User: The target is the HTH-type transcriptional regulator LeuO from Pseudomonadota.

Target sequence: MKSLQTLDLNLLKAFSVLMDERNVSKAAERLAITQPAMSGVLTRLRDSFDDPLFVQVQRGVVPTNQALELAPQVKKC

Starting antibody Fv, with heavy (HC) and light (LC) chains each numbered sequentially: VH: QITLKESGPTLVKPTQTLTLTCTVSGFSVSDRGVHWIRQPPGKALEWLGVIYSRDFKFYNAAFMSRLTITKDNSKNQVVLTMNNMDPVDTATYYCARDAKGGRGFDYWGQGTLVTVSS VL: DIQMTQSPSSLSASVGDRVTITCKASQDIIYELAWYQQKPGKAPKLLIYDASTRATGVPDRFSGSGYGTDFTFTISSLQPEDIATYFCQQYYMIPQTFGQGTKLEIK

Predicted complex (target, then binder):
């Protein structure tokens, strides 16, 4: 598991917004970035944790168990 | 060296339950998602489902009522159970590993042909 | 479900030819698309992920491009060992879905 201390704070912010919104489009809007840029951020997060973190379904995204475990730790940052 | 291998019966009668085991080496099933995919003869591949860490799983809705995926971390195995088999379920069944970040499937088992017939 | 439509369904080309296969998604999948090679009796082999990134060990002659719904896979100079069926896969949304495949033969 990658250390939270070595991650870009902007990635951690985007992770938290995705946890709140459970929707990529709404998360991108809240972060004031384009959807392609948000997709790039999610790709970097997935690379860092070697986990999908959020799985797209018809009505938004569902966090994985790893994302749920990370969420409290990321909030403290 | 990363390998996956499917094992189980190759002939199943209609209405019976299929159980297939994916035995994995070179990585832990607790660390990476393992998917089940099938290929009916002469047709496109069909994604059946995935199991991740801590038994977190997703199934294809088309199969959800009769599909169960479980794993045994101590044996490094993933098990597919599919109830009420029908001749249309005849296919080659594969298990495959999530590539890094969930970007496709980087390692596949050799596949096992399951025939559903009287 | 997102449907993936490939064209052509089969293709015959000569060694050294440039080969192009297309894949169209029924809705926007951004770039979350992979290309696979499958030889008879074998499991698929991952060639391209994220629409355009070659997997480790894949020769330069294989490339991909696209974003949104329209994707292209190219073999820049066909080799005899490239005889196979090629197919795309979207991993943007559950259930993940595959194209029906393009069978590539050499004249």
């Amino acid at each position: 598991m990658k250390s939270l201390q070595t991650l870009d704070l902007n990635l951690l912010k985007a992770f938290s917004v995705l946890m709140d919104e459970r929707n990529v489009s709404k998360a991108a809007e809240r972060l004031a970035i384009t959807q392609p840029a948000m997709s790039g951020v999610l790709t970097r997060l997935r690379d860092s944790f070697d986990d999908p973190l959020f799985v797209q379904v018809q009505r938004g995204v569902v966090p994985t168990n790893q994302a749920l475990e990370l969420a409290p730790q990321v909030k403290k940052c | 060296q990363i390998t996956l291998k499917e094992s189980g019966p190759t002939l199943v009668k209609p209405t019976q339950t299929l159980t297939l085991t994916c035995t994995v080496s070179g990585f832990s099933v607790s660390d990476r998602g393992v998917h089940w995919i099938r290929q009916p003869p002469g047709k496109a591949l069909e994604w059946l489902g995935v199991i991740y860490s801590r038994d977190f799983k997703f199934y294809n809705a088309a199969f959800m009522s009769r599909l169960t995926i479980t794993k045994d971390n101590s044996k490094n195995q993933v098990v597919l159970t599919m109830n009420n088999m029908d001749p249309v379920d005849t296919a080659t069944y594969y298990c495959a590993r999530d590539a890094k970040g969930g970007r496709g499937f980087d390692y596949w088992g050799q596949g096992t042909l399951v025939t559903v017939s009287s | 479900d997102i449907q993936m439509t490939q064209s052509p369904s089969s293709l015959s080309a000569s060694v050294g030819d440039r080969v192009t296969i297309t894949c169209k998604a029924s809705q926007d999948i951004i770039y979350e698309l992979a290309w696979y090679q499958q030889k008879p009796g074998k499991a698929p082999k991952l060639l391209i992920y994220d629409a355009s990134t070659r997997a480790t060990g894949v020769p330069d002659r294989f490339s991909g491009s696209g974003y949104g719904t329209d994707f292209t896979f190219t073999i820049s100079s066909l080799q005899p060992e490239d005889i196979a069926t090629y197919f795309c896969q979207q991993y943007y949304m559950i259930p993940q879905t595959f194209g029906q495949g393009t069978k590539l033969e050499i004249k």

All complexes here are modeled, so binding outcomes are predicted rather than measured.

HC Arg103, in CDR-H3, forms a salt bridge with target Asp47. What does R103Y do?

Reply: It is predicted to leave binding about the same, so the starting sequence remains the working design. The tyrosine makes no lasting target contact, and nearby interactions shift: target Asp50 loses its salt bridge to HC Arg32 and its hydrogen bond to HC Gly101 but pairs with HC Lys100, while HC Ser53 gains a hydrogen bond to target Asp51. Gains and losses may roughly cancel.

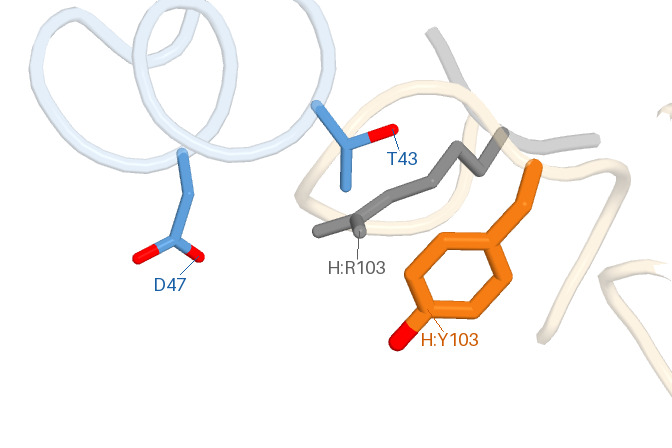
HC R103Y, with the old side chain in gray, the new one in orange, and target Thr43 and Asp47 in blue. In every panel, a dashed line is a polar contact in that particular model; the discussion ignores those that don't recur across predictions.

User: LC Met93, in CDR-L3, rests against target Gln56 and Val57. How does M93D fare?

Reply: This mutant is predicted to weaken binding greatly and is set aside. Its placement on the target is too uncertain for new contacts to be described. One possibility is that a short, charged side chain is a poor substitute for methionine against this target strand.

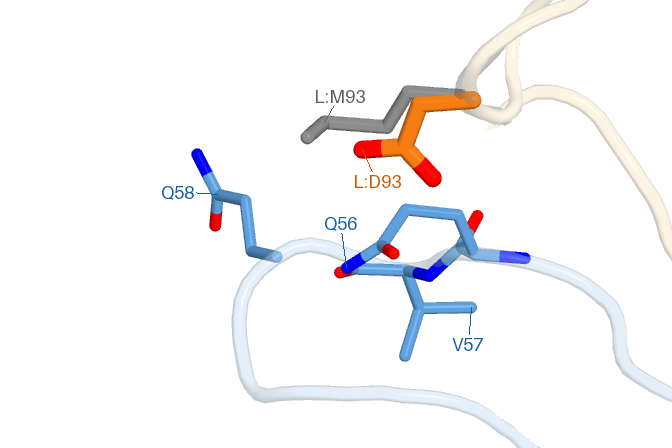
LC M93D, laid onto the earlier design's pose, with target Gln56, Val57 and Gln58.

User: LC Tyr31, in CDR-L1, lies against target Ser39 and hydrogen bonds to Thr43 and the backbone of Ser39 and Gly40. What about Y31I?

Reply: Predicted binding is essentially unchanged, and the tyrosine stays. Isoleucine makes none of those hydrogen bonds and only grazes target Ser39. The bonds may bring little net benefit, as often happens when the same polar groups could bond to water instead.

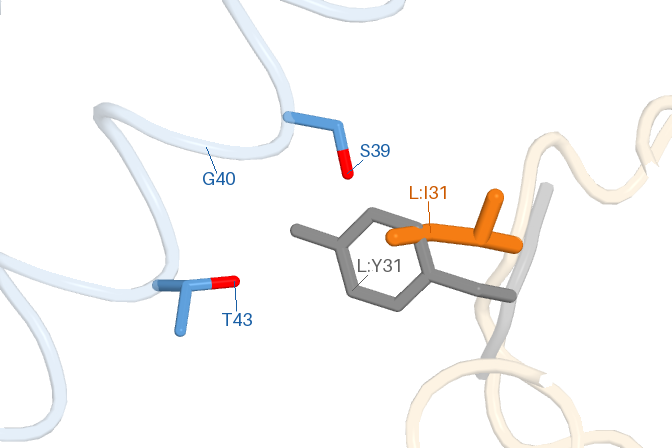
LC Y31I beside target Ser39, Gly40 and Thr43.

User: HC Lys100, in CDR-H3, touches target Asp47. What happens with K100R?

Reply: The substitution is predicted to strengthen binding and enters the working design. Arginine lies against target Asp47 and Asp50, forms salt bridges with both, and hydrogen bonds to the Asp47 backbone. The charge is unchanged, so the gain probably comes from the longer reach and broad guanidinium group, which can span neighboring acids.

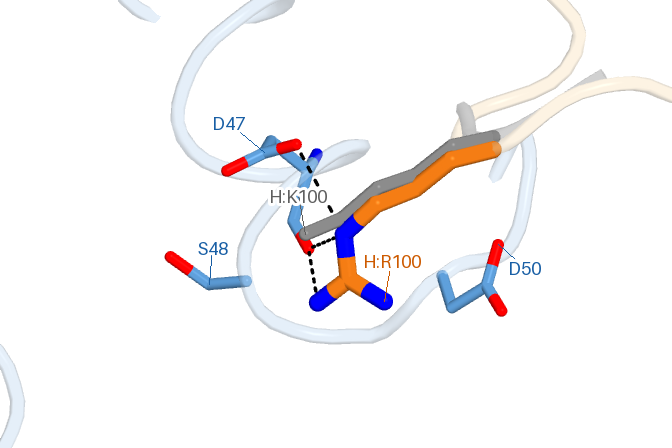
HC K100R with target Asp47, Ser48 and Asp50.

User: HC Arg54, in CDR-H2, contacts target Asn65, Gln66 and Glu69, with a backbone hydrogen bond to Asn65, a hydrogen bond to Gln66 and a salt bridge to Glu69. How does R54H compare?

Reply: It is predicted to weaken binding, so arginine is retained. Histidine still touches target Asn65, but the hydrogen bonds and salt bridge disappear. Being shorter and mostly neutral, it is probably unable to pair with Glu69 on the target helix.

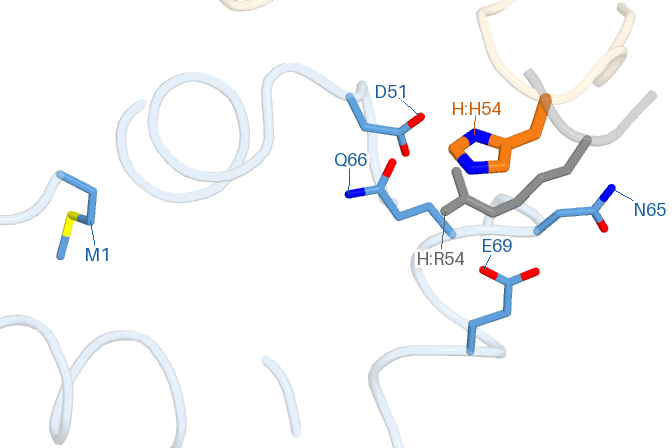
HC R54H with nearby target residues, including Asn65, Gln66 and Glu69.

User: HC Arg32, in CDR-H1, sits against target Asp50 and forms a salt bridge with it. What does R32K do?

Reply: This mutant is predicted to strengthen binding greatly, and the working design now carries HC Lys32 along with HC Arg100. Lysine makes the same kinds of contact with target Asp50, so the contacts do not explain the gain. Its smaller charged tip might fit more easily where HC Arg100 also approaches that acid.

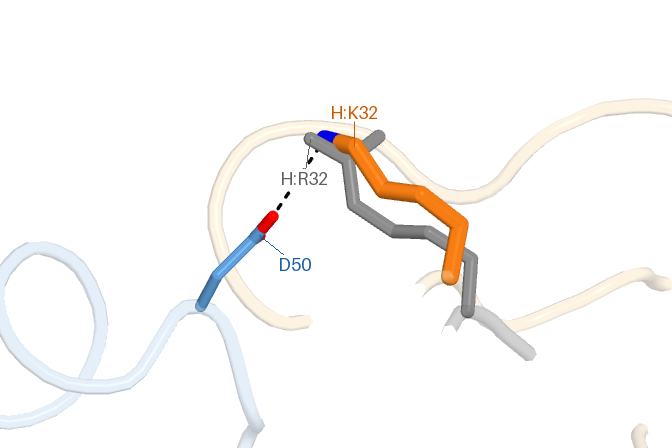
HC R32K next to target Asp50.

User: LC Met93 now touches target Gln56, Val57 and Gln58. What is the effect of M93A?

Reply: Alanine is predicted to weaken binding and is not adopted. It keeps contact with target Gln56 but loses Val57 and Gln58. A methyl group is probably too small to cover the stretch of strand that methionine lies along.

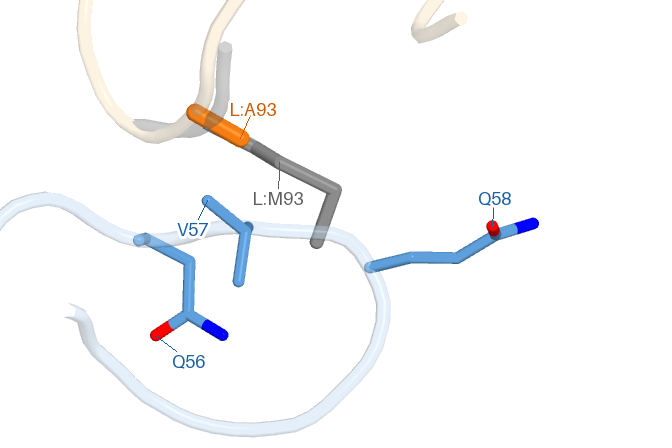
LC M93A with target Gln56, Val57 and Gln58.

User: And LC M93V, starting from those same methionine contacts?

Reply: Valine is also predicted to weaken binding, so methionine stays. The new side chain reaches only target Gln56, and neighboring LC Tyr92 loses its own contact with that residue. Hydrophobicity alone seems insufficient, which suggests that methionine's length and flexibility matter.

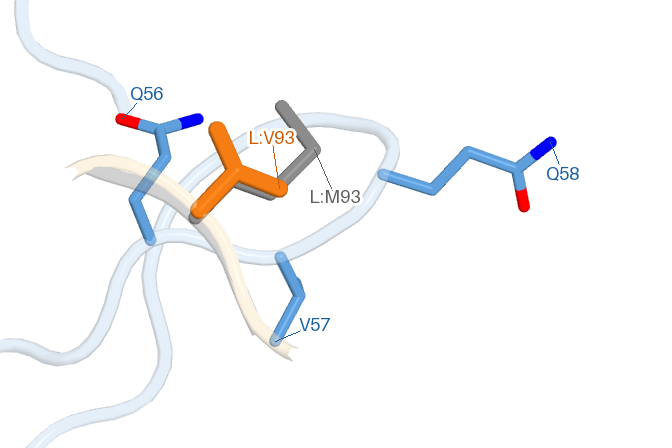
LC M93V alongside target Gln56, Val57 and Gln58.

User: What does LC M93D do in this working design, where the methionine spans target Gln56 to Gln58?

Reply: Once again it is predicted to weaken binding greatly, and it is left out. Aspartate touches only target Gln56, and the backbone-to-backbone hydrogen bond between LC Ile94 and target Gln56 is lost. Beyond giving up packing, the carboxylate may be costly to draw out of water and may disturb the loop's fit against the strand.

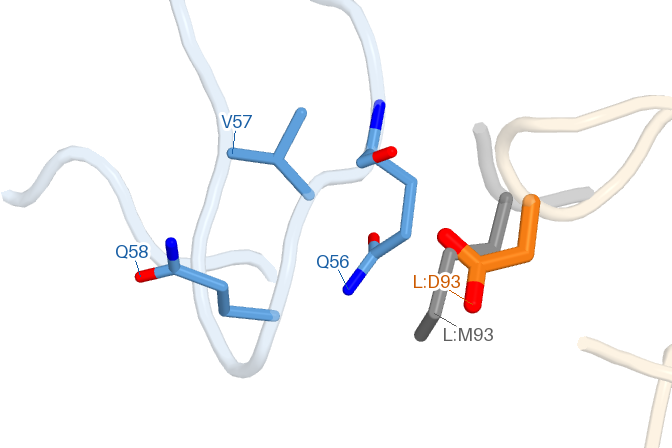
LC M93D with target Gln56, Val57 and Gln58.

User: HC Asp55, in CDR-H2, makes glancing contact with target Asn65. How does D55L fare?

Reply: It is predicted to weaken binding sharply, so the working design keeps aspartate. Leucine likewise just brushes target Asn65, while adjacent HC Arg54 loses its packing against target Gln66. Leucine may alter how the loop sits, but these small contact changes do not account for so large an effect.

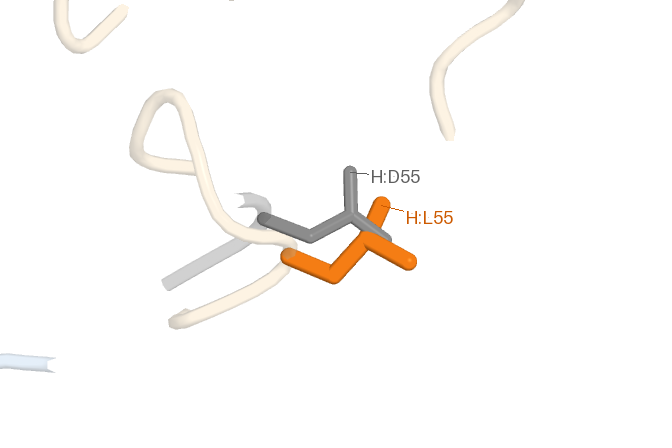
HC D55L, with no target residue close enough to be drawn.

User: HC Arg54 lies against target Asn65, Gln66 and Glu69, with its backbone hydrogen bond to Asn65 and salt bridge to Glu69. What about R54K?

Reply: Binding is predicted to hold about steady, and arginine remains. Lysine preserves the backbone hydrogen bond and both the contact and salt bridge with target Glu69, though it gives up the other packing. Taken with the histidine mutant, this suggests that the position mainly needs a long, positively charged side chain.

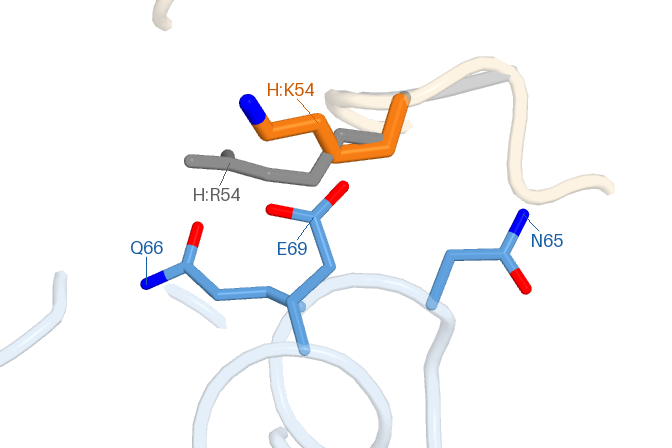
HC R54K beside target Asn65, Gln66 and Glu69.

User: Returning to HC Arg103 and its salt bridge with target Asp47, what does R103G do?

Reply: The substitution is predicted to weaken binding and is not carried forward. Glycine has no stable contact with the target. Tyrosine had none either, yet was tolerated in the starting design, so the missing salt bridge may not be the whole cause. A large side chain could help shape CDR-H3, whereas glycine could loosen it.

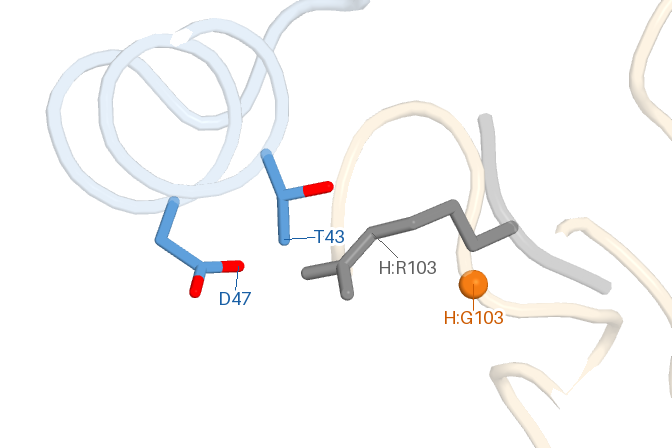
HC R103G with target Thr43 and Asp47.

User: In the same loop, HC Gly101 makes a backbone hydrogen bond to target Asp50. What happens with G101K?

Reply: Lysine here is predicted to weaken binding greatly, so glycine is kept. The new side chain meets target Arg46, Asp47 and Asp50 and forms a salt bridge with Asp47, and LC Ile30 gains contact with target Ser39. However, the backbone hydrogen bond is gone. Glycine probably allows a close approach or backbone shape that the added contacts cannot make up for.

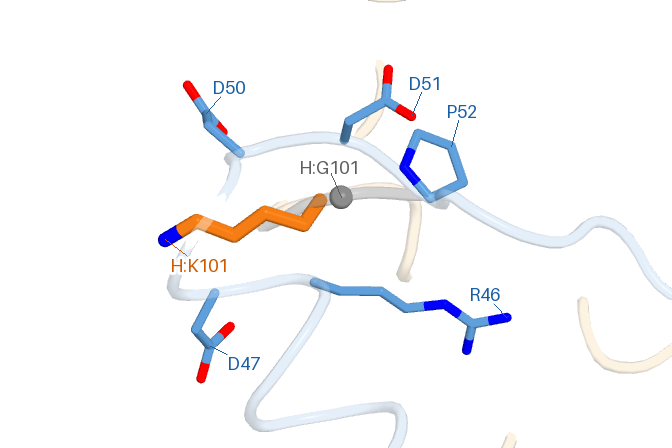
HC G101K with surrounding target residues, including Arg46, Asp47 and Asp50.

User: HC Phe56, in CDR-H2, lies across target Val55, Val62, Pro63, Thr64 and Asn65. How does F56D compare?

Reply: It is predicted to strengthen binding, and HC Asp56 joins HC Lys32 and Arg100 in the working design. Aspartate touches only target Asn65, where it hydrogen bonds to the backbone. A carboxylate is a good partner for an exposed backbone NH, and that well-placed bond may be worth more than the ring's broad contact.

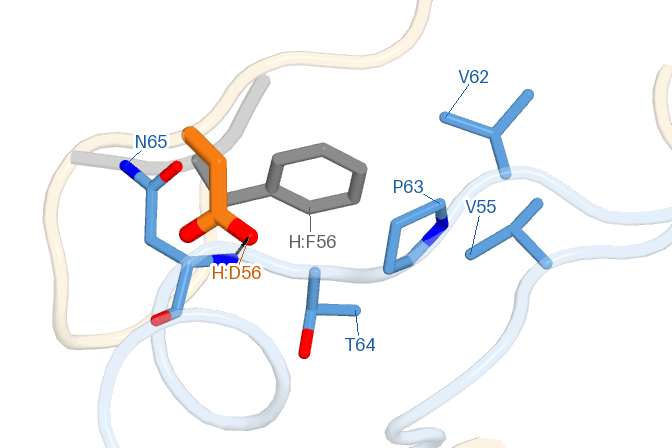
HC F56D with target Val55, Val62, Pro63, Thr64 and Asn65.

User: With HC Asp56 touching target Asn65 and bonded to its backbone, what does D56Y do?

Reply: This mutant is predicted to weaken binding by a wide margin, so aspartate stays. Tyrosine contacts target Thr64, Asn65 and Leu68 and hydrogen bonds to the backbone of Pro63 instead of Asn65. Both aromatic residues cover more surface yet fare worse, which points to a preference for a compact acceptor at the Asn65 backbone.

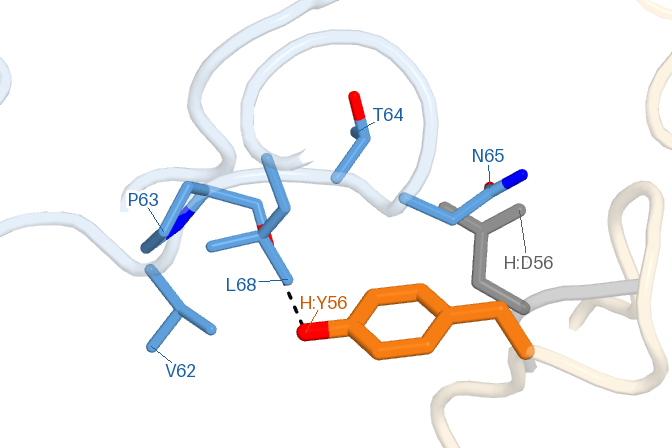
HC D56Y with target Val62, Pro63, Thr64, Asn65 and Leu68.

User: In the current working design, LC Met93 rests on target Gln56 and Val57. How does M93D fare here?

Reply: It is predicted to weaken binding, though less severely than in the earlier backgrounds, and methionine is retained. Aspartate keeps target Gln56 and loses Val57. As with alanine and valine, the likely problem is too little reach along the strand.

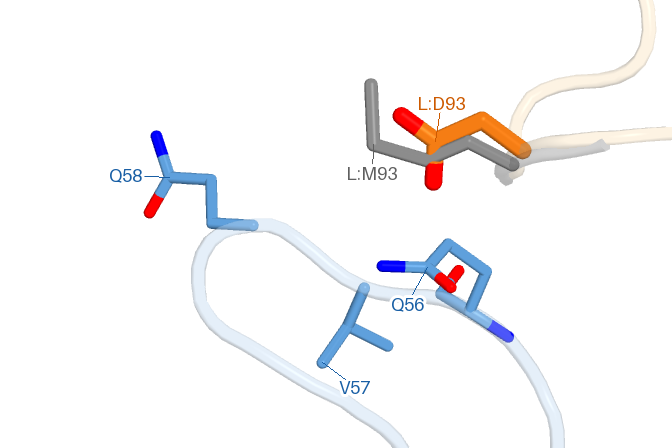
LC M93D beside target Gln56, Val57 and Gln58.

User: HC Asp55 still just grazes target Asn65. What about D55F?

Reply: No appreciable change in binding is predicted, and the working design stands. Phenylalanine also makes only marginal contact with target Asn65. Its tolerance suggests that leucine's penalty did not come simply from losing the charge or adding a hydrophobic group. The contacts leave the difference largely unexplained.

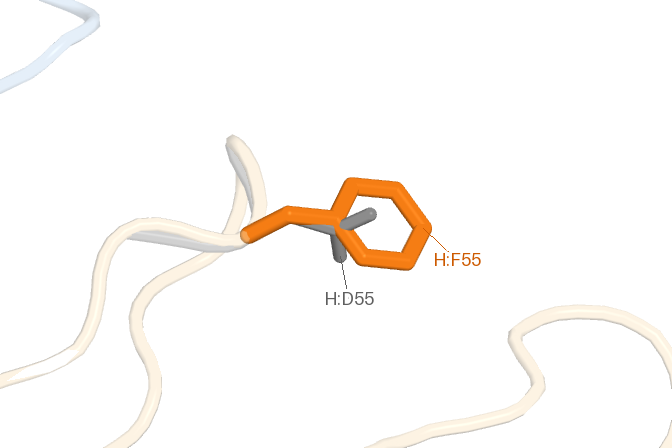
HC D55F, with no target residue near enough to appear.

User: Which design ranks best overall, and what does this target want from a binder?

Reply: The best combines HC R32K, F56D and K100R. Together they are predicted to strengthen binding greatly over the start, and the interface is modeled with confidence.

Its sequence is: VH: QITLKESGPTLVKPTQTLTLTCTVSGFSVSDKGVHWIRQPPGKALEWLGVIYSRDDKFYNAAFMSRLTITKDNSKNQVVLTMNNMDPVDTATYYCARDARGGRGFDYWGQGTLVTVSS VL: DIQMTQSPSSLSASVGDRVTITCKASQDIIYELAWYQQKPGKAPKLLIYDASTRATGVPDRFSGSGYGTDFTFTISSLQPEDIATYFCQQYYMIPQTFGQGTKLEIK

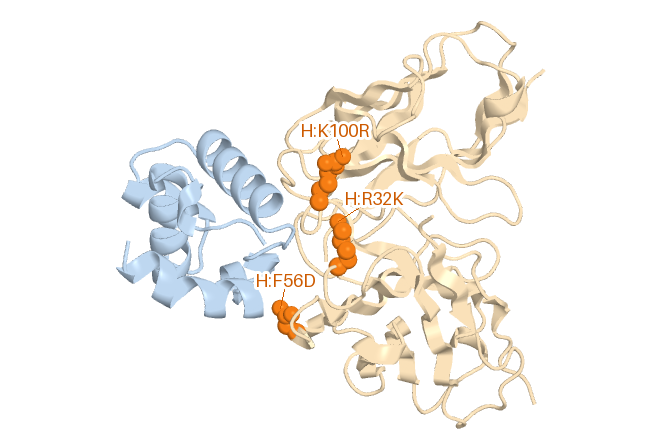
The whole final complex, with the target in pale blue, the binder in pale orange, and the side chains that differ from the start as orange spheres.

The predictions favor positive charge around target Asp47 and Asp50, with the choice of residue depending on position: lysine at HC 32 and arginine at HC 100. The contacts first seen for HC Arg100 are not evident in the final model, so its lasting role is uncertain. HC Gly101 supplies a backbone hydrogen bond to target Asp50, and HC 103 does better with a large residue than with glycine. HC Asp98 lies close to target Asp50, a possible repulsion that no mutant tests.

Around target Asn65 and Glu69, the predictions favor aspartate at HC 56 to bond with the backbone, and arginine or lysine at HC 54 for the salt bridge. Along the target strand at Gln56 and Val57, they favor long, flexible methionine at LC 93, next to the backbone hydrogen bond from LC Ile94. Other modeled contacts go untested, including HC Phe58 against target Val55 and Val62 and the salt bridge from LC Glu32 to target Arg46. LC 31 tolerates isoleucine, and HC 55 tolerates phenylalanine.

On these predictions, the choices to avoid are short side chains at LC 93, especially aspartate, along with histidine at HC 54, leucine at HC 55, aromatic rings at HC 56, lysine at HC 101 and glycine at HC 103.